The target is a glycosyl transferase family 28 C-terminal domain-containing protein from Filimonas zeae.

Target sequence: MQQLIAQCEFVLSRSGYTTVMEMLALQKKALLIPTPGQTEQEYLAQRLTSQHWCYSCFQHDDLLSHLLLAEAFNYQLPQIQPHQLTGAIEAL

Starting binder, a 67-residue minibinder: DDEDEDEDEDDEFLMRNLAKALRKILREAKKNGKPRSALFNKLYVAQNFSSKLAEEVKALLEAIRAA

The predicted pose of the binder on its target:
Amino acid sequence: MQQLIAQCEFVLSRSGYTTVMEMLALQKKALLIPTPGQTEQEYLAQRLTSQHWCYSCFQHDDLLSHLLLAEAFNYQLPQIQPHQLTGAIEAL
Amino acid sequence: DDEDEDEDEDDEFLMRNLAKALRKILREAKKNGKPRSALFNKLYVAQNFSSKLAEEVKALLEAIRAA
Repeated sequence: MQQLIAQCEFVLSRSGYTTVMEMLALQKKALLIPTPGQTEQEYLAQRLTSQHWCYSCFQHDDLLSHLLLAEAFNYQLPQIQPHQLTGAIEAL
Repeated sequence: DDEDEDEDEDDEFLMRNLAKALRKILREAKKNGKPRSALFNKLYVAQNFSSKLAEEVKALLEAIRAA
């Protein structure tokens, strides 16, 4: 899994904590789509987008439009060592 | 039904919509012969989605990259 992610620039995924940790550690640009009703996924997606660490939308949104918006999004990936990411994400 | 079944339905819904969007992109790439957005050449879809459409999405991305 991480080997395939290393060859890509953009990752489309749910906004699960473990997946977000992996993507930020690998410095990948993410389009996050929280599972409806999963409050922690919805909160994390919103917080990461407001920090410009990831881009997000809802699964009922027009995915093509949001894929293009993610490409244009001003990602400001965190400059945090992987061992510090847990604390930084939990502080959000 | 429990949360596992609901999660599968949401993943299926998302993958269906993603496949629909990718089919549109593939049709436009084949019809127009124009460069695709660079995003689709570098896009990875996480494989933890519970959906029968996961293989179709993978094949569509490969076809878009080859067009």

The site combines a target strand, F10 to S13, with a helical surface carrying L63, L64, L67 and E71, bordered by loops. The starting binder laid its first helix across this surface, while a loop and short strand ran alongside the target's strand. All structures and binding outcomes here were computed, not measured.

## K24R

K24R, in the binder's first helix, had a neutral predicted effect. Lysine had only grazed target L64, whereas arginine rested against it, apparently to little benefit. The starting design remained the baseline.

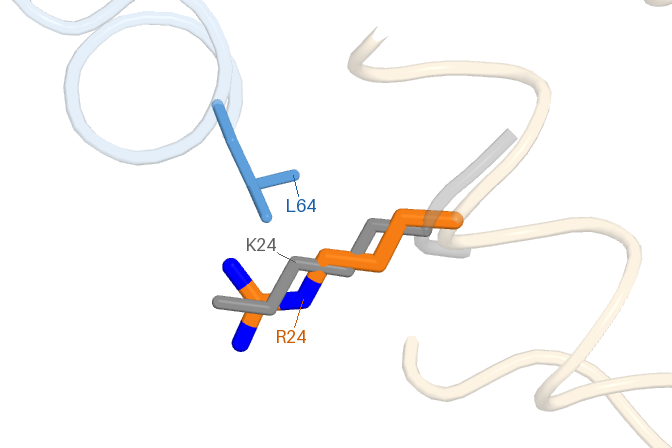
K24R beside target L64, with the old side chain gray, the new one orange and target residues blue. Dashes in these pictures mark polar contacts in a single prediction; the text counts only contacts that most of the models share.

## L14W and K42L

With L14W in the first helix and K42L in the loop, predicted affinity fell sharply. Leucine had nestled among target R14, I33, Q59 and L63, and lysine's backbone had hydrogen-bonded to target E9 and F10. The variant had no reliable placement and was dropped. Tryptophan may have been too bulky, but neither substitution was tested alone.

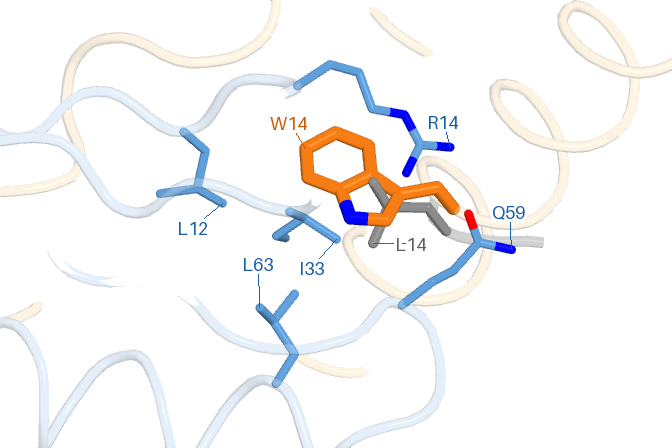
L14W among target L12, R14, I33, Q59 and L63.

## F40S

The loop substitution F40S left predicted affinity essentially unchanged. Phenylalanine had touched target L67, while serine found no lasting partner. New packing of binder L43 against target V11 and L12 may have compensated. The baseline kept F40.

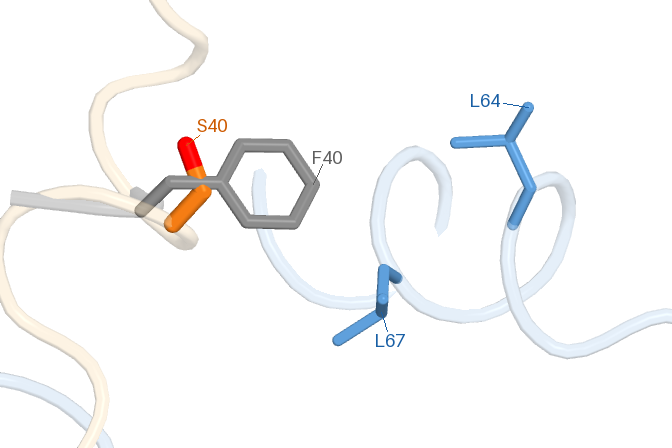
F40S near target L64 and L67.

## L39F

L39F, also in the loop, made little difference to the modelled interface and was not kept. Phenylalanine met target F10, L67 and E71 as leucine had, though without the backbone hydrogen bond to E71. This patch seemed to tolerate a larger hydrophobic group.

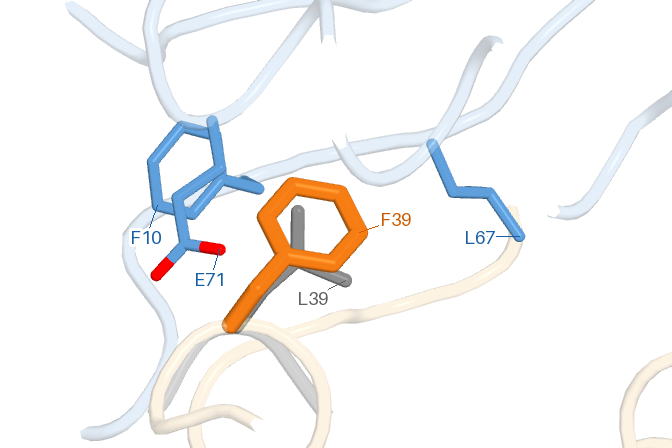
L39F with target F10, L67 and E71.

## N17Q and A21I

Pairing N17Q with A21I in the first helix improved the modelled interface, giving a new baseline. Alanine had reached only target L64, while isoleucine covered both L63 and L64. Position 17 stayed marginal, and binder N48 gained a hydrogen bond to target T19, although some helix packing was lost elsewhere. Better coverage of the two leucines is a plausible explanation, but the substitutions were not separated.

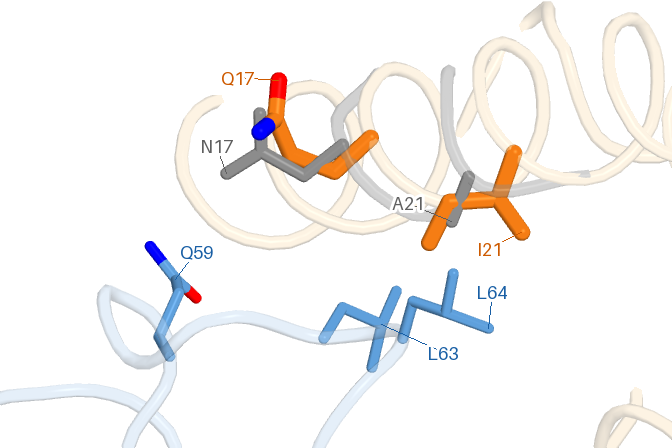
N17Q and A21I with target Q59, L63 and L64.

## A46N

Predicted affinity held level with A46N, just past the binder's strand. Asparagine preserved the backbone pairing with target L12 and added a hydrogen bond to target S13. Binder N48 lost its bond to target T19, perhaps offsetting the gain. Alanine stayed.

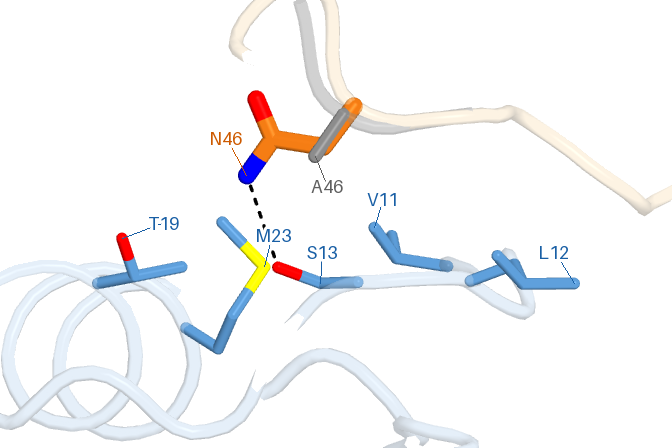
A46N with target V11, L12, S13, T19 and M23.

## E7T

E7T, early in the first helix, had no appreciable predicted effect and was set aside. Glutamate's hydrogen bond to target Q38 disappeared, and threonine made no stable contact. Exposed polar bonds compete with water, which may explain why this one was dispensable.

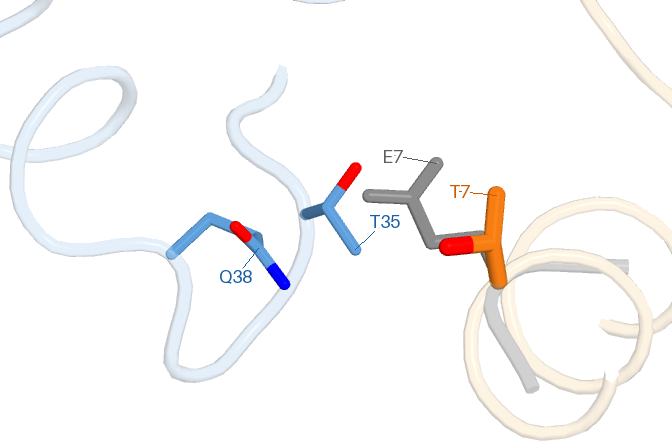
E7T near target T35 and Q38.

## L14Y and L39W

The modelled interface deteriorated with L14Y in the helix and L39W in the loop, so neither was kept. Tyrosine added target Q59 to leucine's partners, I33 and L63. Tryptophan retained target F10, L67 and E71 and hydrogen-bonded to E71. Meanwhile, binder D10 lost its packing against target T35, and binder F40 against L67. The larger rings may have displaced their neighbours.

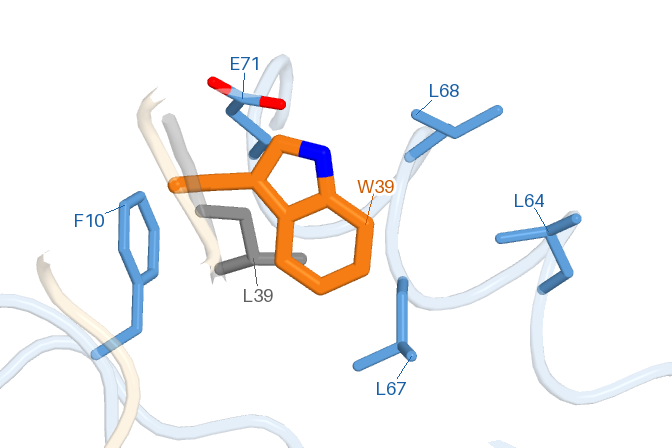
L39W with target F10, L64, L67, L68 and E71.

## Y44F

For Y44F, in the binder's strand, the predicted effect was neutral. Phenylalanine maintained the backbone hydrogen bonds to target F10 and L12 and settled against C8 and V11. The hydroxyl therefore seemed unnecessary, though the baseline retained tyrosine.

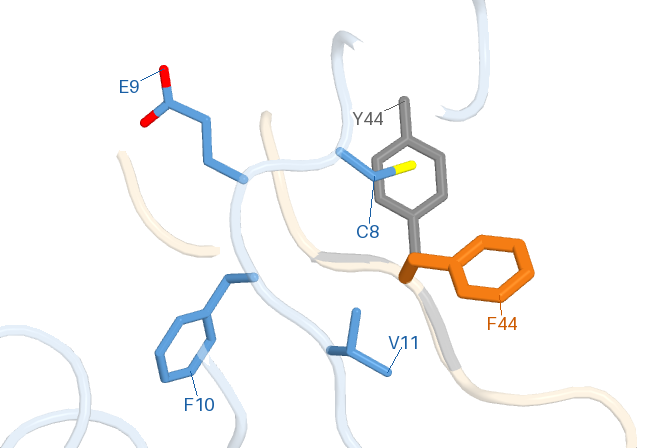
Y44F beside target C8, E9, F10 and V11.

## A38N

A38N, in the loop, neither raised nor lowered predicted affinity noticeably. Both alanine and asparagine merely brushed target E71, so the amide apparently offered nothing useful. It was not carried forward.

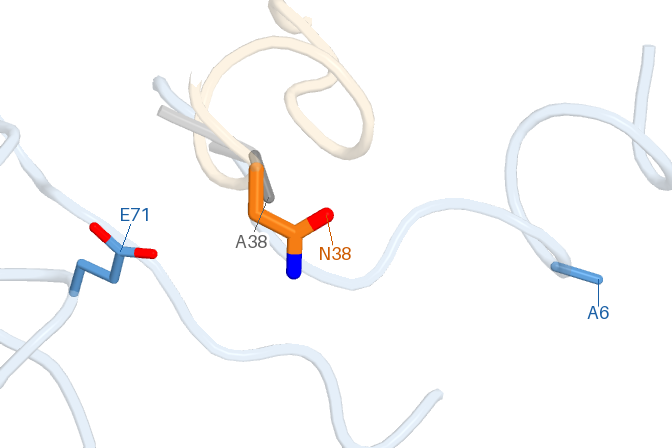
A38N near target A6 and E71.

## L18Q and N48Q

Combining L18Q in the helix with N48Q beyond the strand had a strongly negative predicted effect. Leucine had leaned on target L63, and asparagine had hydrogen-bonded to target T19. The variant could not be placed with confidence and was discarded. A polar amide may suit the hydrophobic surface poorly, but the longer side chain at 48 could also have contributed.

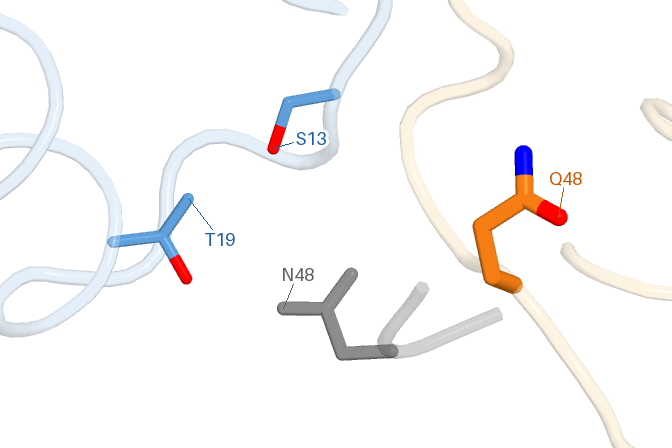
N48Q near target S13 and T19, with the variant laid onto the earlier design's pose.

## L18I and Y44F

Predicted affinity fell when the helix substitution L18I accompanied Y44F, and the baseline stood. Position 18 shifted from target L63 to L12, while F44 kept the strand pairing. Binder F40, A46 and N48 each lost a contact. Since Y44F alone had been neutral, L18I was the likelier cause, perhaps because branching close to the backbone altered how the helix sat.

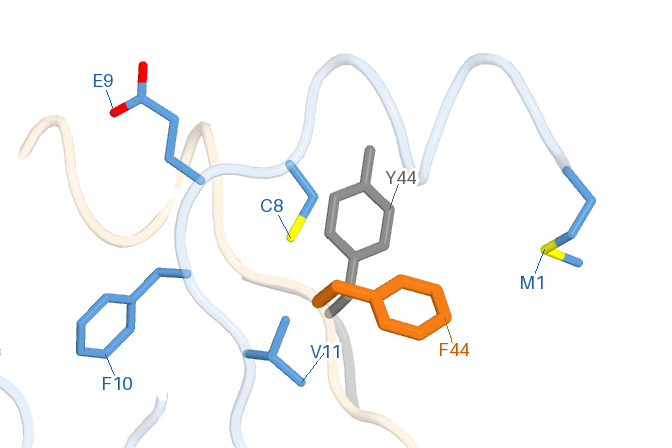
Y44F with target M1, C8, E9, F10 and V11.

## D11I and V45M

D11I in the helix and V45M in the strand made the modelled interface deteriorate badly. Aspartate had formed a salt bridge with target R14, and valine had lightly touched target L12. No trustworthy binding arrangement emerged, and the pair was dropped. Isoleucine cannot replace the charge pairing, while methionine may have crowded the strand, so either could be responsible.

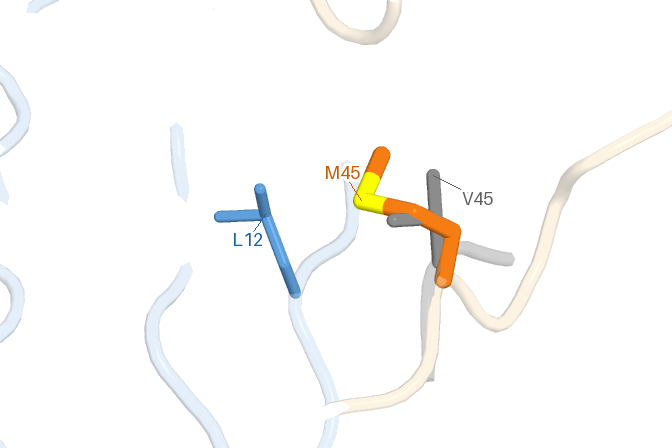
V45M beside target L12.

## L39V and L43R

With L39V in the loop and L43R in the strand, the predicted effect was strongly negative. Valine no longer reached target F10. Arginine traded leucine's packing against F10 for contact with target C8 and a backbone bond to F10. Binder K42 and Y44 lost their backbone pairing, suggesting that the strand had slipped out of register. Neither substitution was kept.

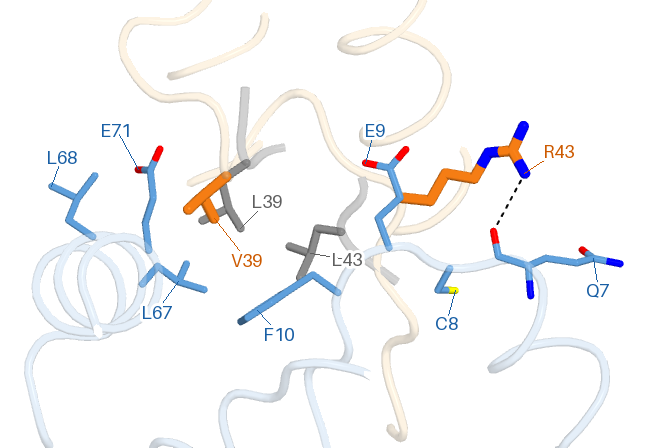
L39V and L43R with target Q7, C8, E9, F10, L67, L68 and E71.

## I21F and L39D

I21F in the helix, together with L39D in the loop, lowered predicted affinity. Phenylalanine extended the packing from target L63 and L64 to L67. Aspartate, however, gave up leucine's hydrophobic contacts and put a negative charge near target E71. That mismatch is the likelier explanation, though it was not isolated. The baseline was unchanged.

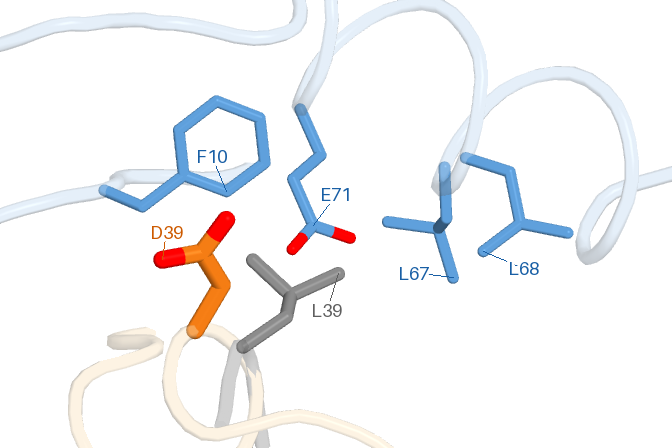
L39D with target F10, L67, L68 and E71.

## A38R and K42S

Two loop substitutions, A38R and K42S, raised predicted affinity and became the baseline. Where alanine had scarcely reached target E71, arginine formed salt bridges with both E9 and E71, despite lying near the positive target K29. Serine kept the backbone bond to target F10 and added one to E9. Charge complementarity and fuller strand pairing may both have helped.

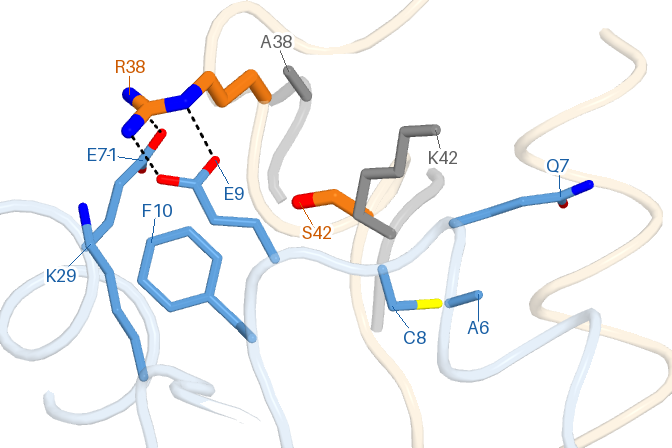
A38R and K42S with target A6, Q7, C8, E9, F10, K29 and E71.

## L39I

The modelled interface improved with the loop substitution L39I, which joined the baseline. Isoleucine kept leucine's packing against target F10, L67 and E71 and its backbone bond to E71, while binder S37 lost a hydrogen bond to E71. These contacts do not explain the gain, though a subtly better fit is possible.

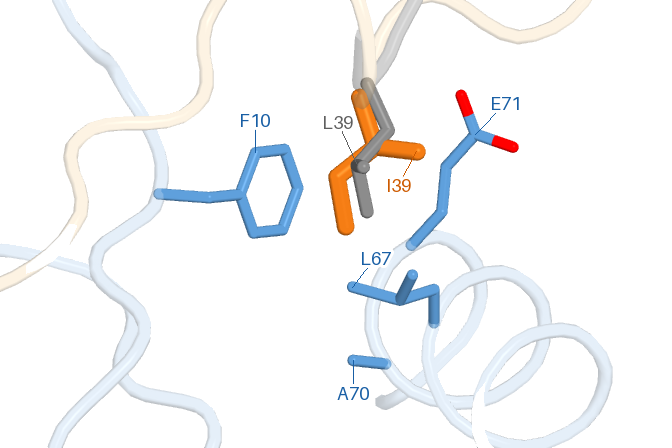
L39I with target F10, L67, A70 and E71.

## L14Y

On its own, the helix substitution L14Y had a negative predicted effect and was not adopted. Leucine had contacted target I33, whereas tyrosine also reached L12, Q59 and L63. Yet binder D10 lost its packing against target T35 and Q59, and binder L43 against V11. As in the earlier variants with rings here, extra bulk may have disturbed the helix's seating.

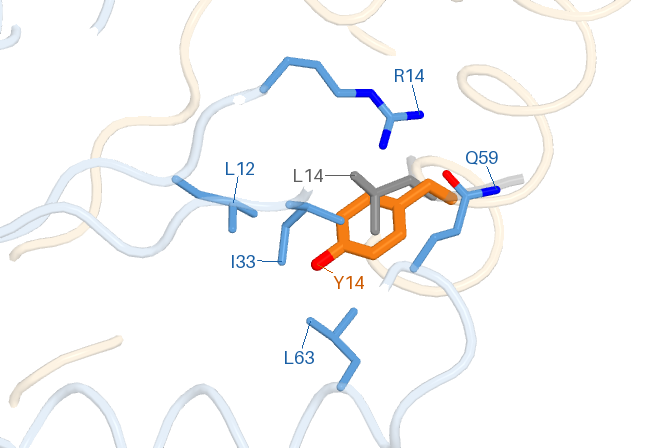
L14Y among target L12, R14, I33, Q59 and L63.

## I39K and R65W

Predicted affinity fell steeply with I39K in the loop and R65W in the second helix, and both were discarded. Lysine touched target L68 and E71 but abandoned F10 and L67, and binder R38 lost its salt bridge to target E9. Position 65 went from grazing target C8 to no consistent contact. Losing the hydrophobic anchor probably mattered more, although neither change was tested alone.

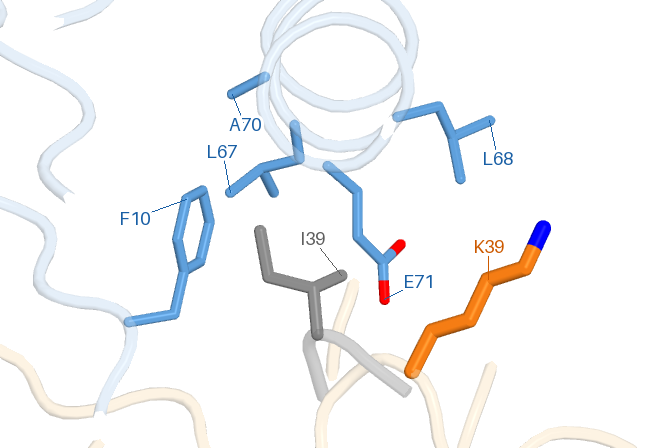
I39K with target F10, L67, L68, A70 and E71.

## What this target wants

The best design carried N17Q, A21I, A38R, L39I and K42S. Its predicted affinity was far higher than the starting binder's, and its interface was modelled with confidence.

Final sequence: DDEDEDEDEDDEFLMRQLAKILRKILREAKKNGKPRSRIFNSLYVAQNFSSKLAEEVKALLEAIRAA

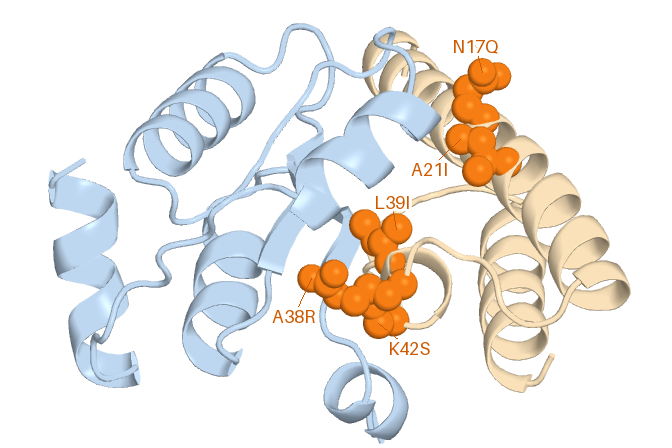
The whole final complex, with the target pale blue, the binder pale orange and side chains that differ from the start as orange spheres.

The predictions favor aliphatic side chains along the binder's first helix: leucine at 14 against target I33, leucine at 18 against L63, and isoleucine at 21 across L63 and L64. They also support retaining binder D11 opposite target R14.

In the loop, they favor isoleucine at 39 against target F10 and L67, and arginine at 38 bridging target E9 and E71, with serine at 42. Binder residues 42, 44 and 46 should keep their backbone pairing with the target's strand, with hydrophobic side chains at 43 and 45 and an aromatic one at 44. Positions 7, 24 and 40 looked more forgiving.

The modelled results argue against large rings at 14, charges at 39 or 43, and replacing L18, although most of that evidence came from paired substitutions. Extra contacts alone did not reliably raise predicted affinity.